A nanobody against a Clostridiaceae glutamine amidotransferase domain-containing protein

Amide side chains demand well-placed hydrogen-bond partners, methionine and valine favor nonpolar cover, and lysine is costly to bury without a countercharge. This site on a glutamine amidotransferase domain-containing protein from Clostridiaceae combined all three problems across a short helix and its neighboring loops. The structures and binding effects described here, however plausible, were computed and not measured.

Target sequence: MTYMLSPKALHTMDMEEVCSSCKGGYFHIAPKITKIAVINLGMQKESFMDMVNMKCSLNVFDEDFSINQLNMVPHDVVMVSNGKVDAEKMPMLVDKIKTLIGKKKIFGIGLGQQLVKEAAAQAGAKAWKQEGTIMISEDHKLYCCDMSQQNQLEEIMKYA

Starting nanobody: EVQLVESGGGLVQAGGSLRLSCAASGFTFSNAYVYWYRQAPGKEREWVAAIANDGETAYADSVKGRFTISRDNSKNTVYLQMNSLKPEDTAVYYCNVKIEVSPGDDDEYWGQGTQVTVSS

Predicted structure:
Amino acid sequence: MTYMLSPKALHTMDMEEVCSSCKGGYFHIAPKITKIAVINLGMQKESFMDMVNMKCSLNVFDEDFSINQLNMVPHDVVMVSNGKVDAEKMPMLVDKIKTLIGKKKIFGIGLGQQLVKEAAAQAGAKAWKQEGTIMISEDHKLYCCDMSQQNQLEEIMKYA
Amino acid sequence: EVQLVESGGGLVQAGGSLRLSCAASGFTFSNAYVYWYRQAPGKEREWVAAIANDGETAYADSVKGRFTISRDNSKNTVYLQMNSLKPEDTAVYYCNVKIEVSPGDDDEYWGQGTQVTVSS
């Protein structure tokens, strides 16, 4: 039987516990490395560090990102971050995000939530439900939060 | 039937060069993004480089400036020119494509891989 340990659980184990788990065979440690393509609209450094500490691998793009470059780098999730962008860039961002709906799992954070919801509406996504602090459109693999609470980044990552 | 066949691997000393090829058939090559991955023993398969249908390229940080991906659509072939090779580049190298079979649904195809061994 293969066990998957969380990075937190592994951190608290000593080496004798890890070694005794190898008795009679091998012990598989494969924490999920979540690959996130971040469309960065102005996230603070602390948020990047939090994601790295949650075992995320990040490819970070700015608001002028190339769809080609996004498609070429590894990612399990596209995250549209919190931040601030010029109002004149909002329609272009919505249009780009719209092209990803239905093809990618997308997280929308703060301002990113606003952009993802607008793109989703234009793409015909109509059903949202709330689970805790996270708004979800399962049909289109969209997950959003408003960043009004401290732990929402950790909560949304459960959907990665 | 989609087929990807890698070639050009071998044994080379550190600092040397190799050129890998990925010959493709069974799909519309000129519309496809083509990827190179590699897998060293005991490690997860890792992305190395990609080339878009319009020729735009992207590289993993570990290979930027040393590796060059290119494509020849007339030959349905993608190349990986690997220069300044290091022992850390030792791996089986795979080419990969993802082909949309329906909206939002892709099939993924891999070649058999070609071994690259870089001695110190």
């Amino acid at each position: 039987m293969t066990y998957m340990l969380s990075p937190k659980a592994l951190h608290t184990m000593d080496m004798e516990e890890v070694c005794s788990s190898c008795k009679g065979g091998y012990f598989h440690i494969a924490p999920k490395i979540t690959k996130i393509a971040v469309i960065n609209l102005g996230m603070q450094k602390e948020s990047f560090m939090d994601m790295v500490n949650m075992k995320c691998s990040l490819n970070v793009f700015d608001e002028d990102f190339s769809i080609n470059q996004l498609n070429m780098v590894p990612h399990d999730v596209v995250m549209v971050s919190n931040g601030k962008v010029d109002a004149e860039k909002m329609p272009m961002l919505v249009d780009k995000i719209k092209t990803l709906i239905g093809k990618k799992k997308i997280f929308g954070i703060g301002l990113g939530q606003q952009l993802v919801k607008e793109a989703a509406a234009q793409a015909g996504a109509k059903a949202w439900k709330q689970e805790g602090t996270i708004m979800i459109s399962e049909d289109h693999k969209l997950y959003c939060c408003d960043m009004s609470q401290q732990n929402q980044l950790e909560e949304i990552m459960k959907y990665a | 039937e989609v087929q990807l066949v890698e070639s050009g691997g071998g044994l080379v000393q550190a600092g040397g060069s190799l050129r890998l090829s990925c010959a493709a058939s069974g799909f519309t090559f000129s519309n496809a993004y083509v990827y190179w991955y590699r897998q060293a023993p005991g490690k997860e398969r890792e992305w190395v480089a990609a080339i878009a249908n319009d020729g735009e390229t992207a590289y993993a940080d570990s290979v930027k400036g040393r590796f060059t991906i290119s494509r020849d659509n007339s030959k349905n072939t993608v190349y990986l020119q690997m220069n300044s090779l290091k022992p850390e580049d030792t791996a089986v190298y795979y080419c990969n494509v993802k082909i949309e079979v329906s909206p939002g649904d892709d099939d993924e195809y891999w070649g058999q891989g070609t071994q690259v061994t870089v001695s110190s």

Numbering runs sequentially along each chain, not by an antibody scheme. Swapped residues always belong to the binder, and the partners they touch to the target. The starting design, which served as the first lead, faced the target's Asn68, Gln69, Asn71 and Met72 with CDR1 and CDR2, while its framework Trp47 lay against the target's Val73 and Pro74.

The first step combined Asn31Ile in CDR1 with Ala52Ser and Glu56Asp in CDR2. Asn31 had no stable partner, Ala52 rested on Asn68, and Glu56 hydrogen-bonded to Asn68 and Gln69 while touching Met72. It seemed from the prediction that these swaps left affinity far lower. No reliable binding mode emerged. The shorter aspartate may have fallen short of the amides, though no swap was tested alone.

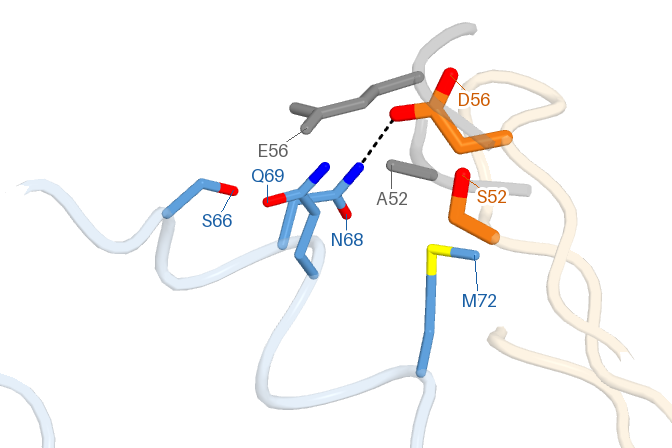
Glu56Asp and Ala52Ser near the target's Ser66, Asn68, Gln69 and Met72, with old side chains gray, new ones orange and target residues blue. The close-ups each come from a single predicted structure, whose polar contacts are dashed; a bond that most other predictions lack is treated as absent in the text.

Next came Ala50Ser and Ala58Met in CDR2, with Asp105Gly in CDR3. Both alanines touched Met72, whereas Asp105 made no lasting contact. Introducing the swaps raised predicted affinity, and this design became the current lead. Ser50 added a hydrogen bond to the backbone of Met72, and Met58 spread across Gln69, Met72 and Val73; Gly105 stayed free. The added bond and nonpolar cover plausibly outweighed the binder's loss of Glu56's bond to Asn68 and its packing against Gln69.

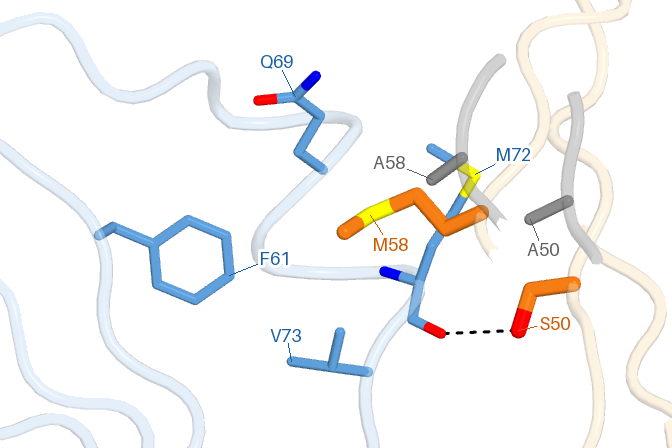
Ala58Met and Ala50Ser beside the target's Phe61, Gln69, Met72 and Val73.

Thr57Pro replaced a CDR2 residue that only grazed Met72. The variant was predicted to engage the target less tightly than the current lead, and could not be placed with confidence. Proline lacks a backbone NH and restricts the chain, so it may have distorted the strand carrying the binder's Glu56 and Met58.

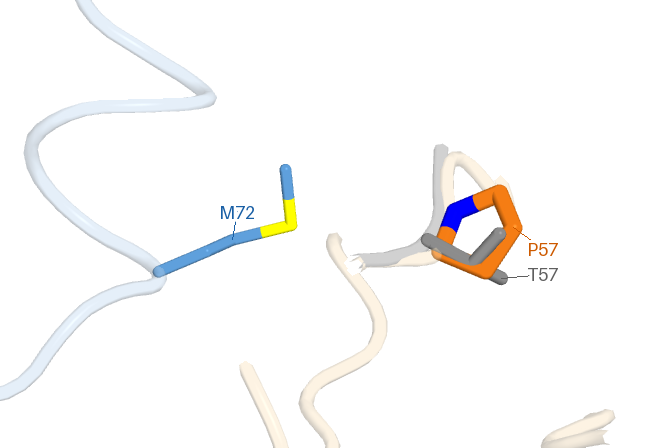
Thr57Pro overlaid on the earlier pose, near the target's Met72.

Tyr35Phe in CDR1 was then tried with Ser50Lys and, in CDR3, Glu108Pro. Tyr35 and Ser50 bonded to the backbones of Asn71 and Met72 respectively, and both touched Met72; Glu108 had no steady partner. The variant fell far short of the current lead in the calculation, with no dependable pose. Losing both hydroxyls, or crowding a charged lysine against the methionine, could have been responsible.

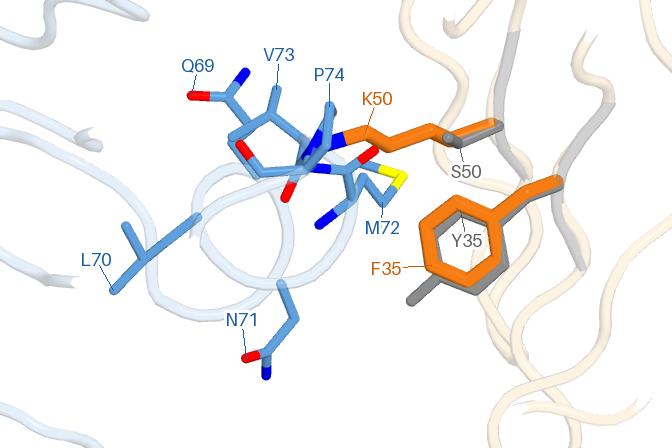
Tyr35Phe and Ser50Lys overlaid on the earlier pose, along the target's Gln69 to Pro74.

Another step joined Ala52Ser and Glu56Asp to Met58Leu. In the lead all three original residues touched Met72, Glu56 also bonded to Gln69, and Met58 reached Gln69 and Val73. The swaps appeared to leave predicted affinity far lower, again without a settled complex. Suspicion fell on the pair shared with the first step, although branched leucine might also have fitted poorly.

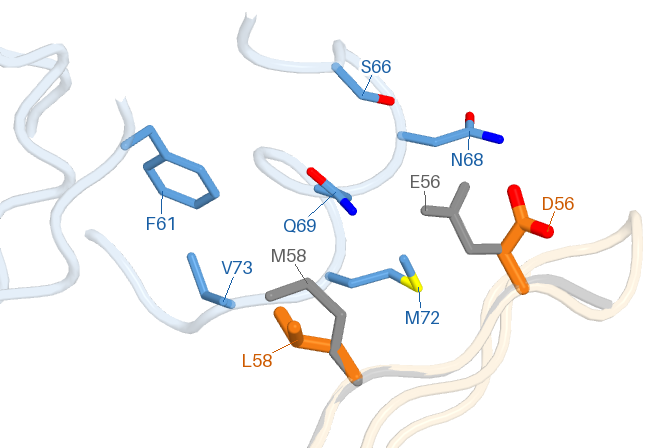
Met58Leu and Glu56Asp overlaid on the earlier pose, near the target's Asn68, Gln69, Met72 and Val73.

Tyr35Leu followed, with Asn53Glu in CDR2 and Asp106Gln in CDR3. Tyr35 bonded to the Asn71 backbone and leaned on Met72, while the other two had no persistent contacts. These swaps raised computed affinity and were carried forward as the current lead. The pose shifted: Leu35 only brushed Asn71, Met72 and Val73, Glu53 remained free, and Gln106 hydrogen-bonded to Asn71 and Lys104. The binder's Tyr37 met the target's Pro74, its Trp47 left Val73, and its Lys98 came near the target's like-charged Lys104. The smaller leucine may have allowed a seating that brought CDR3 into play.

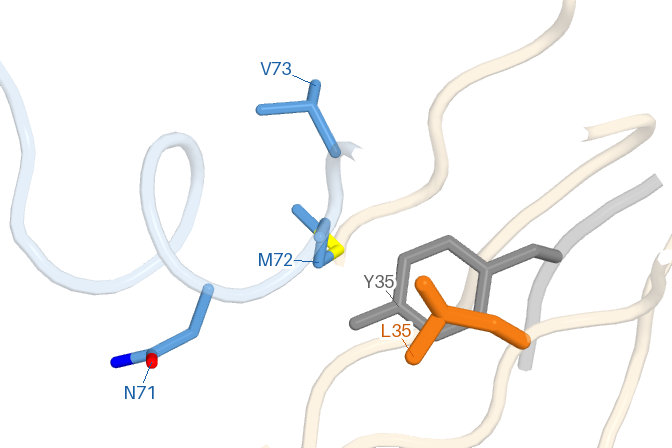
Tyr35Leu beside the target's Asn71, Met72 and Val73.

Leu35Arg was then combined with the CDR3 swaps Gly104Ser and Gly105Tyr. Leu35 lay lightly against Asn71 to Val73, Gly104 skimmed Ile101 to Lys103, and Gly105 skimmed Lys103. The variant was predicted to engage far less tightly than the current lead, and no convincing arrangement was found. A bulky cation beside the target's Met72 was one likely burden, and lost loop flexibility another.

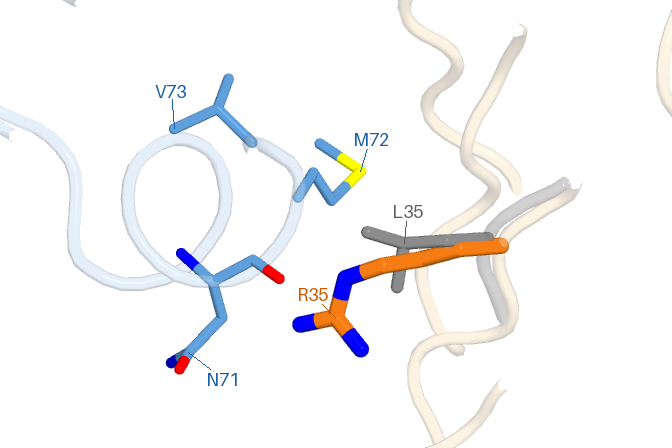
Leu35Arg overlaid on the earlier pose, beside the target's Asn71, Met72 and Val73.

Glu100Asp shortened a CDR3 side chain that formed a salt bridge with Lys103. This variant outperformed the current lead in the prediction and replaced it. Asp100 kept the bridge and now also packed against Lys103, as did the binder's Gln106, while its Tyr33 lost touch with Met72. The shorter acid probably drew the loop closer to the lysine.

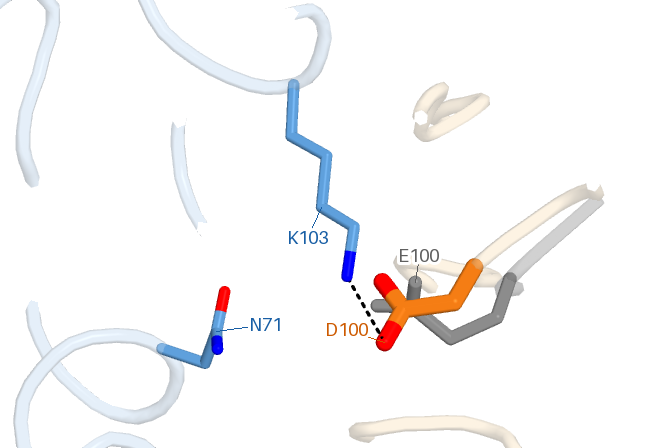
Glu100Asp with the target's Asn71 and Lys103.

The following step made Tyr59Ile in CDR2, Asp100Tyr and Gly104Ser. Tyr59 had no steady contact, Asp100 paired with Lys103, and Gly104 bonded to that lysine backbone to backbone. The modelling suggested that the swaps left affinity far lower. The binder shifted, Tyr100 settled against Asn71, and neither Ile59 nor Ser104 held a partner. The binder's Gln106 lost Asn71 and Lys103, although its Tyr33 regained Met72. Removing the countercharge may have released CDR3 from the lysine.

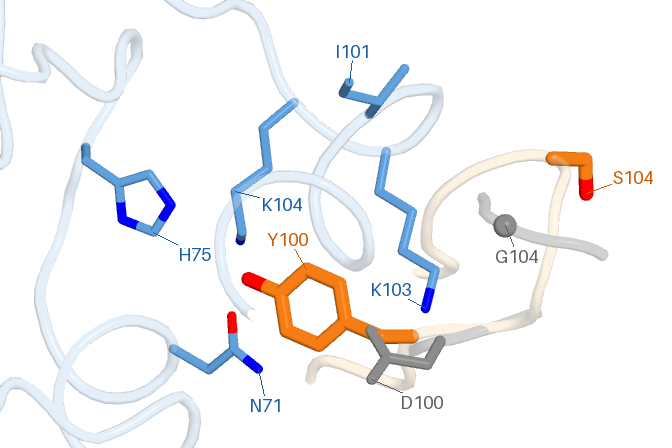
Asp100Tyr and Gly104Ser near the target's Asn71, His75, Ile101, Lys103 and Lys104.

Pro103Arg altered a CDR3 position with no regular partner. Introducing it kept predicted affinity about the same, and the lead stood. The arginine found no partner either, and presumably remained in solvent.

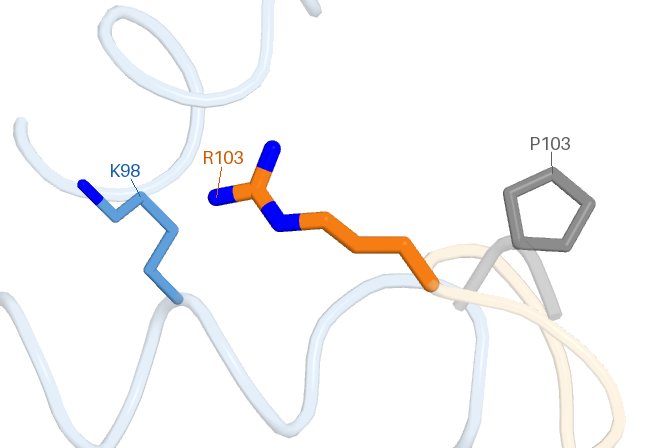
Pro103Arg with the target's Lys98.

Tyr33Phe in CDR1 came next, with Ser50Gly and Asp54Asn in CDR2. Tyr33 bonded to Asn68 and lay against Asn68 and Asn71, Ser50 held the Met72 backbone, and Asp54 bonded to Asn68. The variant was modelled as engaging less tightly than the current lead. Phe33 kept the packing without the bond, Gly50 scarcely reached Met72, and Asn54 preserved its bond. The binder's Glu56, which had regained Asn68 in the lead, lost it. The missing hydroxyls offered the likeliest explanation, though their shares could not be separated.

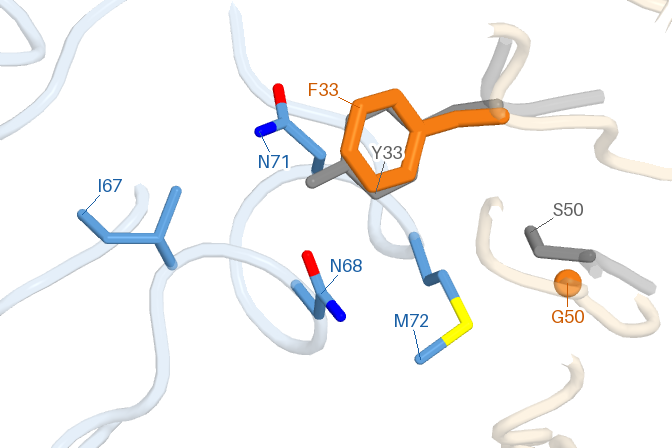
Tyr33Phe and Ser50Gly near the target's Ile67, Asn68, Asn71 and Met72.

Asn31Arg was paired with the CDR3 swaps Ile99Val and Val101Thr, all at positions without sustained target contact. In the prediction the variant performed like the current lead, which was retained. The new residues also stayed clear of the target, which probably explained the indifference.

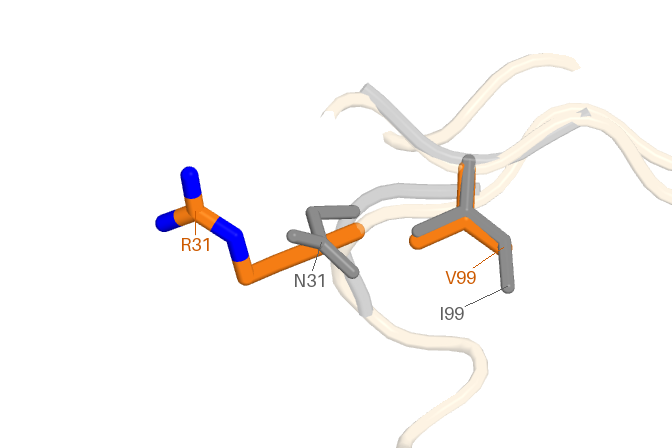
Asn31Arg and Ile99Val, with no target residue close enough to draw.

Leu35Tyr restored the original residue where leucine now packed against Met72. This single swap seemed to leave computed affinity far lower. Tyr35 recovered its bond to the Asn71 backbone, and the binder's Tyr33 gained contacts with Asn71 and Met72, but its Gln106 lost Asn71 and Lys103. Even relief of the like-charge approach to the target's Lys104 did not compensate. The ring apparently favored its own hydrogen bond at the expense of CDR3, supporting a role for leucine in the earlier gain.

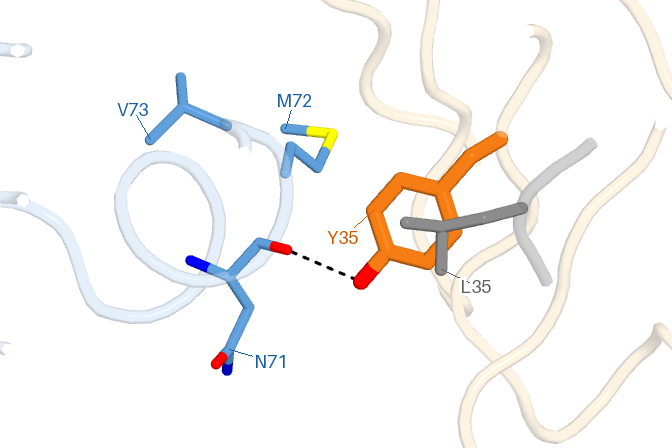
Leu35Tyr beside the target's Asn71, Met72 and Val73.

Val101Thr was then made alone, at a position lacking a steady partner. It kept predicted affinity roughly unchanged and was not adopted. Threonine, similar in shape but more polar, likewise made no lasting contact.

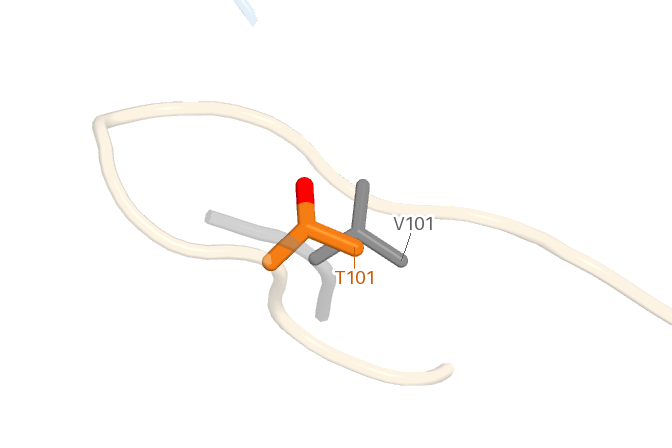
Val101Thr, with no target residue within drawing range.

Asp54Ser was tried with Gly104Val and Gly105Glu. Asp54 bonded to Asn68, Gly104 held the Lys103 backbone, and Gly105 grazed Gly102 and Lys103. The variant was expected to engage about as tightly as the current lead, which stayed. All three new residues made only glancing contact, and the binder's Glu56 also lost its bond to Asn68. The contacts did not explain this tolerance, but the lost bonds appeared dispensable in this combination.

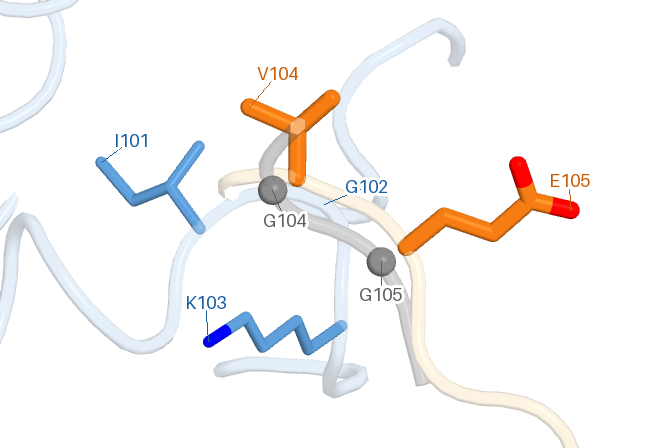
Gly104Val and Gly105Glu beside the target's Ile101, Gly102 and Lys103.

Ile99Val on its own trimmed a side chain with no stable target contact. The variant performed like the current lead in the calculation and did not displace it. Valine stayed off the interface too, so the missing methyl group presumably mattered little.

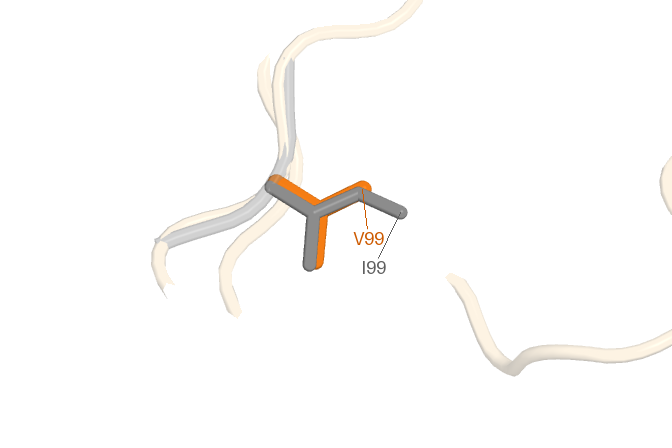
Ile99Val, with no target residue near enough to show.

The best design overall was therefore the lead established by Glu100Asp, which also carried Tyr35Leu, Ala50Ser, Asn53Glu, Ala58Met, Asp105Gly and Asp106Gln. Its interface was modelled with confidence, and its predicted binding was far better than that of the start.

Final nanobody: EVQLVESGGGLVQAGGSLRLSCAASGFTFSNAYVLWYRQAPGKEREWVASIAEDGETMYADSVKGRFTISRDNSKNTVYLQMNSLKPEDTAVYYCNVKIDVSPGGQDEYWGQGTQVTVSS

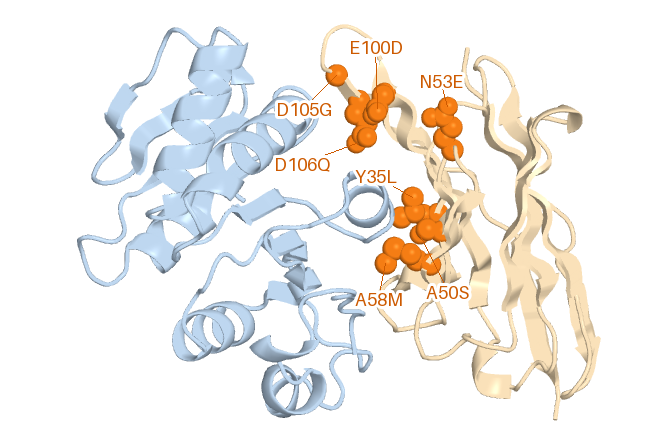
The whole final complex, with the target pale blue, the binder pale orange and side chains that differ from the start as orange spheres.

The predictions favored a binder that surrounded the target's Met72 with nonpolar or small side chains: Leu35, Ala52, Met58 and a Ser50 able to bond to its backbone. Beside these, the binder's Trp47 and Tyr37 covered the target's Pro74, and its Tyr33 and long Glu56 met the amides of the target's Asn68 and Gln69. In CDR3 they favored a short acid at 100 against the target's Lys103, and Gln106 linking the target's Asn71 and Lys104. The firmest evidence, from single swaps, supported leucine over tyrosine at binder position 35, aspartate over glutamate at 100, and avoiding proline at 57. Combined swaps argued less directly against large cations at 35 or 50, serine at 52 together with aspartate at 56, stripping the hydroxyls from 33 and 50, and losing the acid at 100. Binder positions 31, 54, 99, 101 and 103 to 105 tolerated at least some changes with little predicted effect.